Side-chain replacements in a minibinder against a META domain-containing protein

The target is a META domain-containing protein from Flavobacteriaceae, possibly a single domain of it: MLFNATWELEYLSGPRIAFNGLFPDKKPQFSFNKETHKVEGNAGCNGYRADYTLDGNTISFGENGPTTMMYCGEGEQFFLNTMRKVNKYSIDADGKLNLMIGDVPMMRFKKVALEK

The starting design is a minibinder of 73 residues: SEAERFERLFKSLLIVLRKNGAKEKALEEVMNIYFKLMDSVDFEGFLKESKKVAEKYGLSEVFESFVESFFNN

Here is the predicted structure of the unmutated complex.
């Protein structure tokens, strides 16, 4: 289930650098807000906020809002670019969120402990 | 690098299986195998387990053709 969770990035397709080197400070995390139709969190050291649309397993993310453009390493740009391209999601039996282009997973997220 | 080639093997297999009639469940099983074996770059383990998935879903011939094609070019 997408909503009641914070999702932390653990896999990003495309970069030549291993994942652990992409995000030296913190890994991107975000949550879906069911009421506002926005995702909110961070893309590294900058904030991340975008509109999303959702229809079945079809999902899309709008442009990131106004941002403070601090350099946060190479990974943030790959993350933001990939978020704009994904068009499908799945949640597998391990509870991981996959954001996909068609049938190909581009990003994978683990559910992190959340709280109220 | 070998890790990049493993990723290409995985992604190409997903595409080929879908083109040949695989449903979401089959693709999900192949994906789960990849993410389990990704950090060790275990080509042999991935192919062994993915072959079992292909057999389970009636895609053995598609799988064997793919493997031959990928590793021969």
């Amino acid at each position: 289930m997408l909503f009641n969770a914070t999702w932390e990035l653990e896999y990003l397709s495309g970069p030549r650098i291993a994942f652990n080197g992409l995000f030296p400070d913190k890994k991107p995390q975000f949550s879906f807000n069911k009421e506002t139709h926005k995702v909110e969190g961070n893309a590294g050291c900058n904030g991340y906020r975008a509109d999303y649309t959702l229809d079945g397993n079809t999902i899309s993310f709008g442009e990131n809002g106004p941002t403070t453009m601090m350099y946060c390493g190479e990974g943030e740009q790959f993350f933001l670019n990939t978020m704009r391209k994904v068009n499908k999601y799945s949640i597998d039996a391990d509870g991981k969120l996959n954001l996909m282009i068609g049938d190909v997973p581009m990003m994978r997220f683990k559910k992190v402990a959340l709280e109220k | 690098s070998e890790a990049e080639r493993f990723e290409r093997l995985f992604k190409s297999l997903l595409i080929v299986l879908r083109k040949n009639g695989a449903k979401e469940k089959a693709l999900e099983e192949v994906m789960n195998i990849y993410f389990k074996l990704m950090d060790s770059v275990d080509f042999e383990g991935f192919l062994k387990e993915s072959k079992k998935v292909a057999e389970k879903y009636g895609l053995s011939e598609v799988f064997e053709s793919f493997v031959e094609s990928f590793f021969n070019n």

The site is a patch of strands and adjoining loops, combining the ring and aliphatic side chains of target Tyr11, Val104 and Pro105 with polar and charged groups such as Ser13, Lys88, Asp103 and Arg108. The binder meets it with helices 1 and 2. All structures and binding effects here come from computer models, and none has been measured.

Round 1. Glu4→Asp shortens a helix 1 side chain that only grazes target Arg16. Predicted binding strength seems about level with the starting design, which remains the running best. Asp4 makes no lasting contact with the target, so the original brush with the arginine probably contributes little.

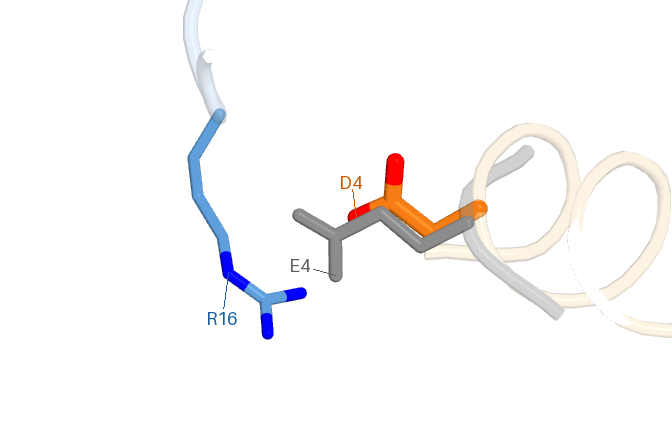
Glu4→Asp near target Arg16, with the old side chain in gray, the new one in orange and the target's residues in blue. Only one of the repeated predictions is pictured each time, with dashes for its possible hydrogen bonds; the text goes by what most predictions agree on, which may be fewer bonds.

Round 2. Met31→Ser changes a helix 2 residue that rests against target Asn98 and Pro105. With serine in place, the binder is predicted to bind worse, and Met31 stays. Ser31 hardly reaches Pro105, and binder Glu24 is no longer close to the like charge of target Asp103. A short polar side chain presumably leaves bare the surface that the long, flexible methionine covers.

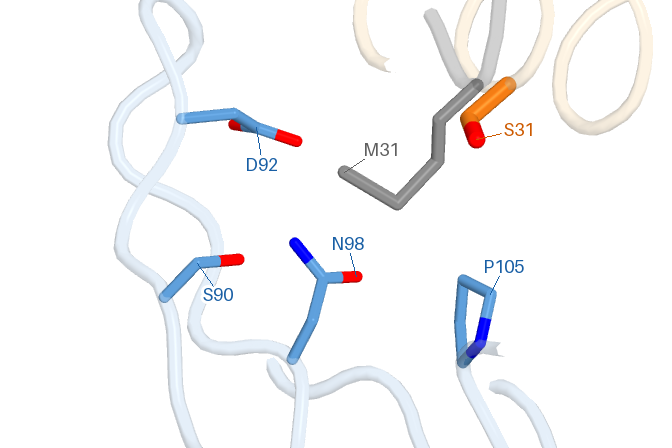
Met31→Ser with target Ser90, Asp92, Asn98 and Pro105.

Round 3. Phe10→Tyr adds a hydroxyl to the helix 1 ring that lies against target Pro105. Relative to the running best, it seems to strongly disfavor the modelled complex and is dropped. The variant cannot be placed reliably on the target. One possibility is that the hydroxyl enters a snug, nonpolar space with no hydrogen-bonding partner.

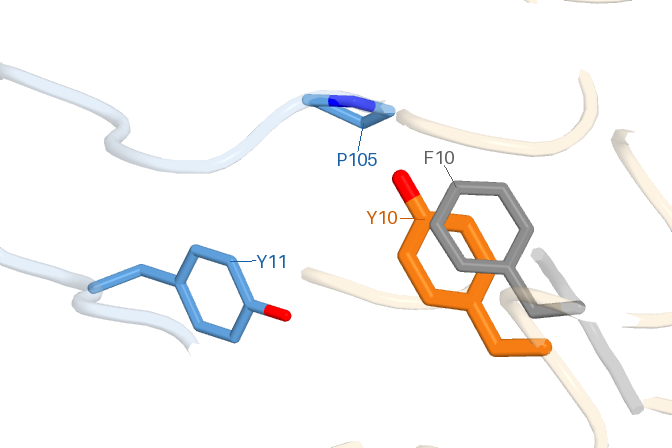
Phe10→Tyr with target Tyr11 and Pro105.

Round 4. Tyr34→His alters a helix 2 residue in marginal contact with target Tyr11. If it were made, binding would be expected to suffer greatly, so Tyr34 is retained. His34 actually sits more closely against target Tyr11, while binder Met31 loses target Asn98. These small shifts do not explain so large an effect.

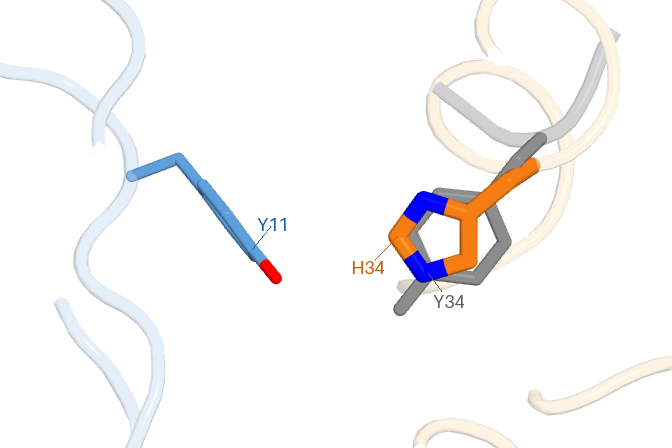
Tyr34→His beside target Tyr11.

Round 5. Phe35→Ile replaces the helix 2 ring that bridges target Tyr11, Pro105 and Arg108. Benchmarked against the running best, the variant ranks far lower for predicted binding and is set aside. Its position on the target is uncertain. Isoleucine is also hydrophobic, but its shorter, branched shape probably cannot span these residues as a flat aromatic ring does.

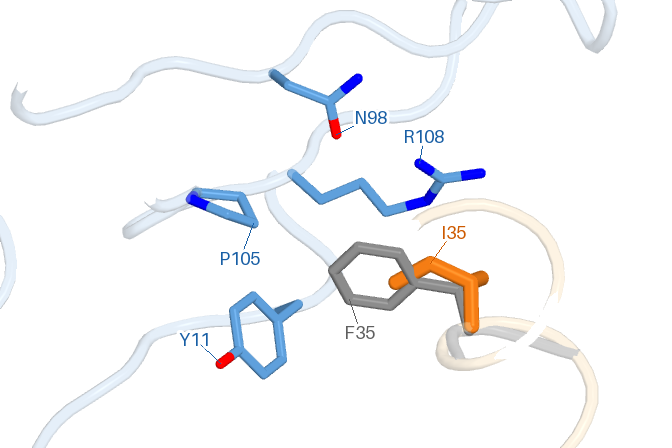
Phe35→Ile, laid onto the earlier design's pose, with target Tyr11, Asn98, Pro105 and Arg108.

Round 6. Glu4→Lys/Glu24→Asp changes both helices. Glu4 grazes target Arg16, while Glu24 forms a salt bridge with target Lys88 but also lies near the like-charged target Asp103. Predicted binding strength seems higher, and this variant becomes the running best. Lys4 hydrogen bonds to the backbone of target Pro15, whereas Asp24 gives up the salt bridge and stays near Asp103. The new hydrogen bond is a plausible source of the gain, but neither replacement is tested alone, so the credit belongs to the pair.

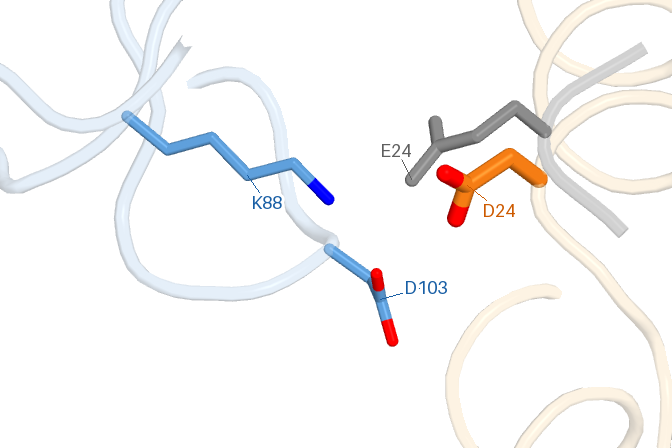
Glu24→Asp with target Lys88 and Asp103.

Round 7. Leu14→Trp enlarges a helix 1 residue that lightly touches target Asp103, Val104 and Pro105. With tryptophan in place, the binder is predicted to bind far worse, and Leu14 stays. No dependable arrangement of the complex emerges. Light contact need not mean spare room, and the bulky indole may push the helix away from the target.

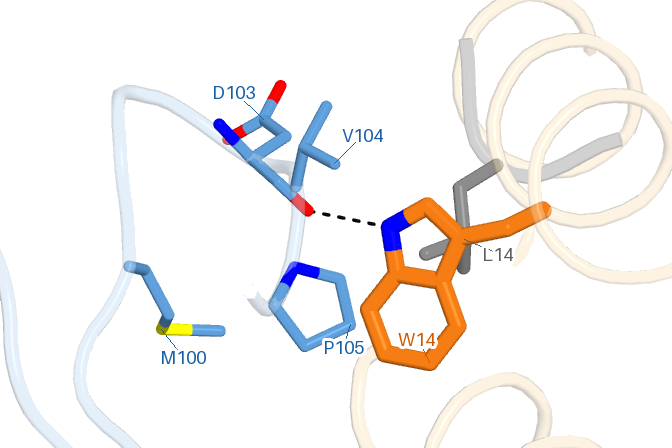
Leu14→Trp with target Met100, Asp103, Val104 and Pro105.

Round 8. Lys11→Met/Phe35→Pro changes the helix 1 lysine, which hydrogen bonds to target Ser13 and leans on Val104, along with the ring bridging target Tyr11, Pro105 and Arg108. The pair seems to strongly disfavor complex formation in the model and is discarded. The binder has no well-defined placement. Methionine lacks the lysine's amino group, and proline both removes the aromatic ring and tends to break helices, so either could be responsible.

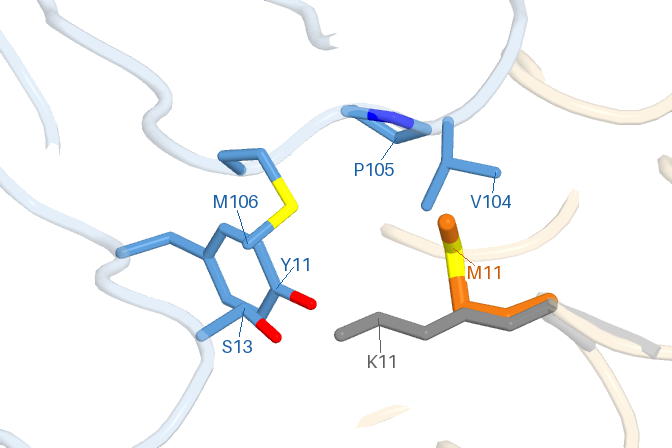
Lys11→Met, laid onto the earlier design's pose, with target Tyr11, Ser13, Val104, Pro105 and Met106.

Round 9. Asn32→Lys puts a positive charge on helix 2, where the asparagine just reaches target Asp92. If it were made, predicted binding would be essentially untouched, so the running best is unchanged. Lys32 only skims target Asp94. A flexible, probably solvent-exposed charge seems to gain little from being near acidic residues without forming a salt bridge.

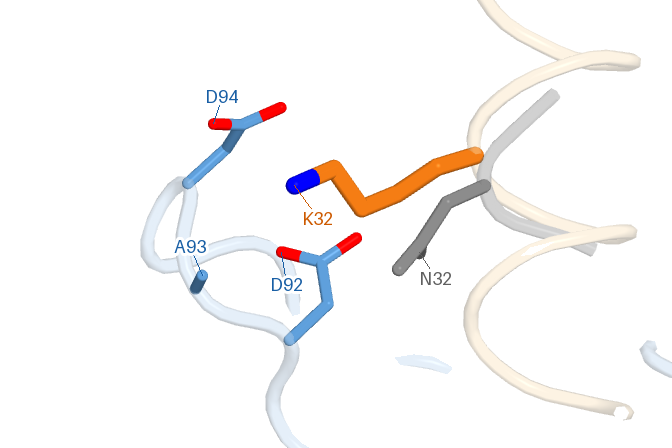
Asn32→Lys with target Asp92, Ala93 and Asp94.

Round 10. Arg18→Val/Phe35→Tyr again alters the ring over target Tyr11, Pro105 and Arg108. It also removes a helix 1 arginine that lies along target Asp103 and forms a salt bridge with it, close to the like charge of target Lys88. The variant ranks far below the running best for predicted binding and is dropped. The model cannot settle how it sits. Valine cannot keep the salt bridge and the added hydroxyl may fit poorly, but the two effects cannot be separated.

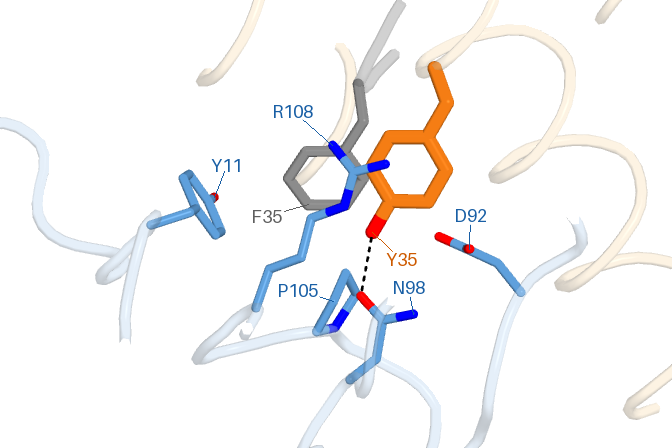
Phe35→Tyr with target Tyr11, Asp92, Asn98, Pro105 and Arg108.

Round 11. Phe10→Tyr/Lys11→Ile changes neighbors on helix 1, the first contacting target Pro105 and the second target Ser13 and Val104. Predicted binding strength seems far lower than for the running best, and neither is kept. Tyr10 still meets Pro105 and Ile11 still meets Val104, but the hydrogen bond to Ser13 is gone. Since Phe10→Tyr alone is already very costly in round 3, the loss cannot be pinned on that bond.

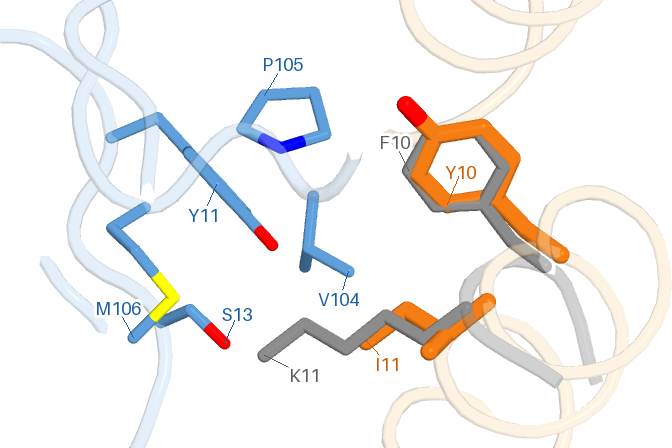
Phe10→Tyr/Lys11→Ile with target Tyr11, Ser13, Val104, Pro105 and Met106.

Round 12. Glu7→Met replaces a helix 1 residue that, in the running best, both hydrogen bonds to target Tyr11 and rests against it. With methionine in place, the binder is expected to bind much worse, so Glu7 stays. Met7 keeps the packing but loses the hydrogen bond. This suggests that the position needs a polar partner for the tyrosine, and that nonpolar contact is not enough.

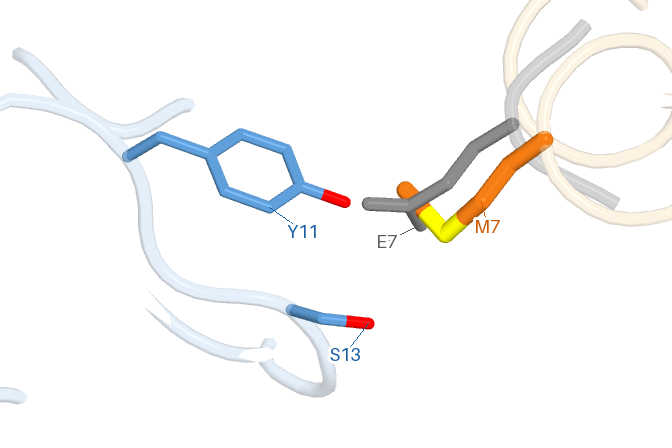
Glu7→Met with target Tyr11 and Ser13.

Round 13. Glu7→Phe/Tyr34→Trp changes two residues beside target Tyr11, its hydrogen-bonding partner and a ring that just brushes it. Relative to the running best, the pair seems to strongly disfavor the modelled complex and is not carried forward. Phe7 lies against target Ser13 and Val104, and Trp34 hydrogen bonds to target Tyr11. Binder Leu14 and Met31 gain contact with target Val104 and Met100, respectively. However, binder Lys4 and Lys11 lose their hydrogen bonds, and binder Ile15 leaves Val104. The larger rings may shift helix 1, trading established contacts for less useful ones.

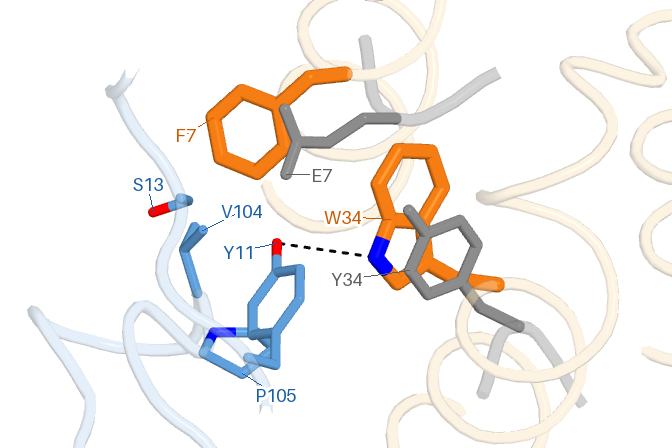
Glu7→Phe/Tyr34→Trp with target Tyr11, Ser13, Val104 and Pro105.

Round 14. Leu27→Asn makes polar a helix 2 residue that nestles against target Asp103. If it were made, binding would be expected to weaken, so Leu27 is retained. Asn27 hardly meets Asp103, binder Asp24 is no longer close to that like charge, and binder Leu14 gains contact with target Pro105. Even beside a charged residue, the close fit of leucine appears more useful than a polar amide.

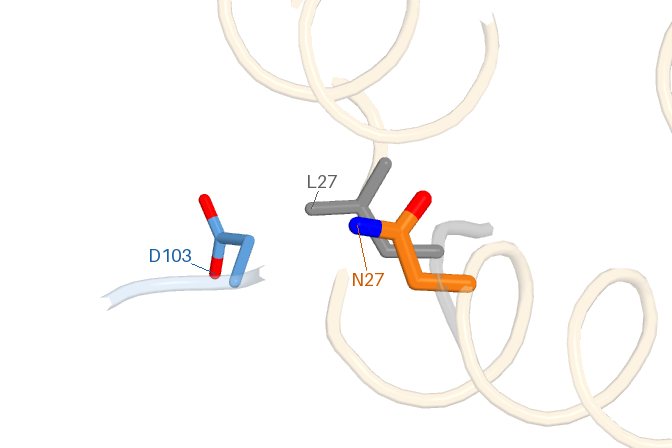
Leu27→Asn beside target Asp103.

Round 15. Asn32→Ile puts a branched hydrophobic side chain at the helix 2 position that just reaches target Asp92. Benchmarked against the running best, the variant ranks higher for predicted binding and takes its place. Ile32 settles against target Asp92 and Ala93. Binder Glu28 and Met31 now also contact Asp92, and Glu28 hydrogen bonds to the backbone of Ala93. Compact nonpolar bulk seems to seat helix 2 against this edge of the site in a way that asparagine and lysine do not.

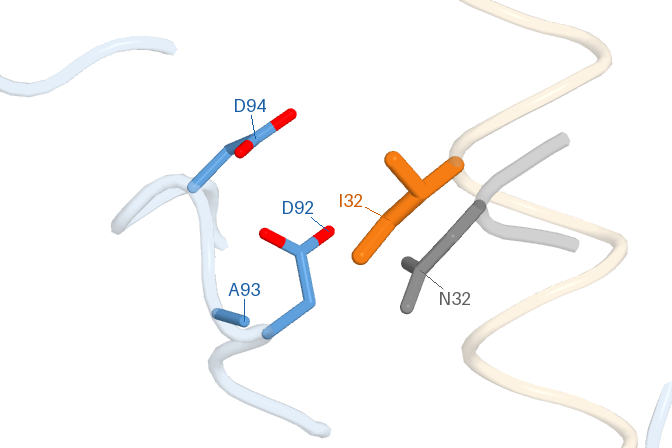
Asn32→Ile with target Asp92, Ala93 and Asp94.

Round 16. Glu7→Gln/Lys11→Leu removes two charges from helix 1, where Glu7 hydrogen bonds to target Tyr11 and Lys11 engages target Ser13 and Val104. Predicted binding strength seems far lower than for the running best, and the pair is discarded. The variant yields no trustworthy binding geometry. Glutamine can still form hydrogen bonds, but the leucine side chain cannot. Either that loss or the missing charges could matter.

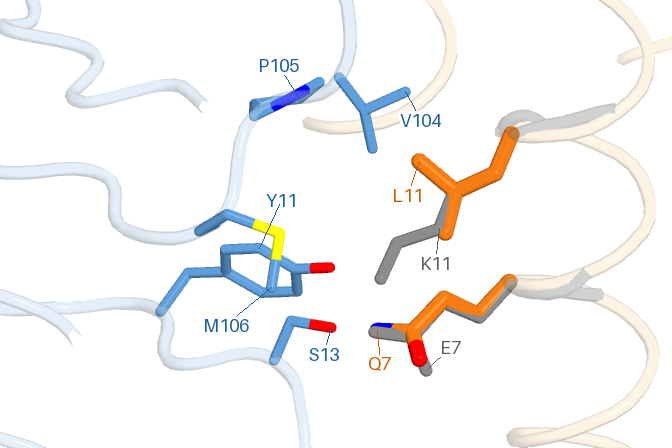
Glu7→Gln/Lys11→Leu, laid onto the earlier design's pose, with target Tyr11, Ser13, Val104, Pro105 and Met106.

Round 17. Leu14→Phe/Glu28→Leu changes the leucine skimming target Asp103, Val104 and Pro105, and the glutamate that contacts target Asp92 and hydrogen bonds to the Ala93 backbone. With both in place, the binder is predicted to bind far worse, and neither is kept. Its placement is unresolved. Phenylalanine may crowd position 14, as suspected for tryptophan, while Leu28 cannot make the side-chain hydrogen bond. Their separate shares are unknown.

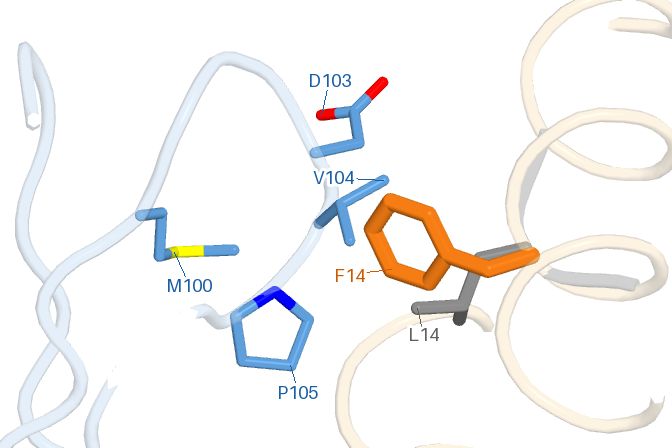
Leu14→Phe, laid onto the earlier design's pose, with target Met100, Asp103, Val104 and Pro105.

The best design overall comes from round 15 and carries Glu4→Lys/Glu24→Asp/Asn32→Ile. It is predicted to bind better than the starting design, with a confidently modelled interface. Its sequence is: SEAKRFERLFKSLLIVLRKNGAKDKALEEVMIIYFKLMDSVDFEGFLKESKKVAEKYGLSEVFESFVESFFNN

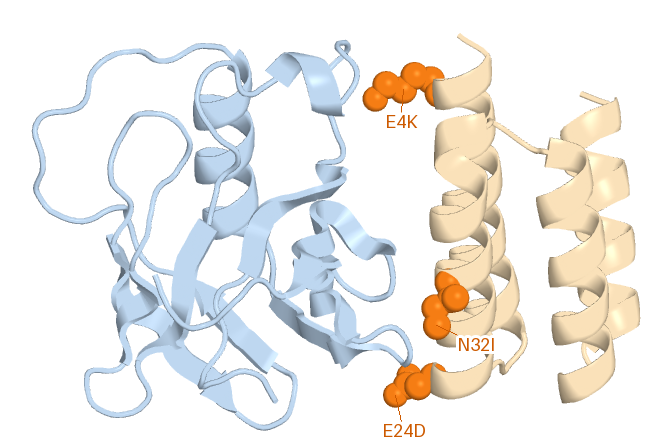
The whole final complex, with the target in pale blue, the binder in pale orange and the side chains that differ from the start as orange spheres.

For this target, the predictions favor a closely fitted nonpolar center: binder Phe10, Met31 and Phe35 around target Pro105, with Phe35 also reaching Tyr11 and Arg108, and binder Leu27 against target Asp103. Binder Ile15 and Met38 add contacts with target Val104 and Tyr11, though neither is varied. Compact hydrophobic Ile32 extends the interface to target Asp92 and Ala93.

Around that center, the predictions favor polar partners, most clearly binder Glu7 for target Tyr11. Binder Lys11, Arg18 and Glu28 serve target Ser13, Asp103 and the Ala93 backbone, respectively, but their evidence comes only from paired replacements, as does the benefit of Lys4 with Asp24. The predictions argue against a hydroxyl on binder ring 10, a bulky aromatic at 14, small polar residues at 27 or 31, histidine at 34, and loss of the ring at 35 or the hydrogen bond at 7.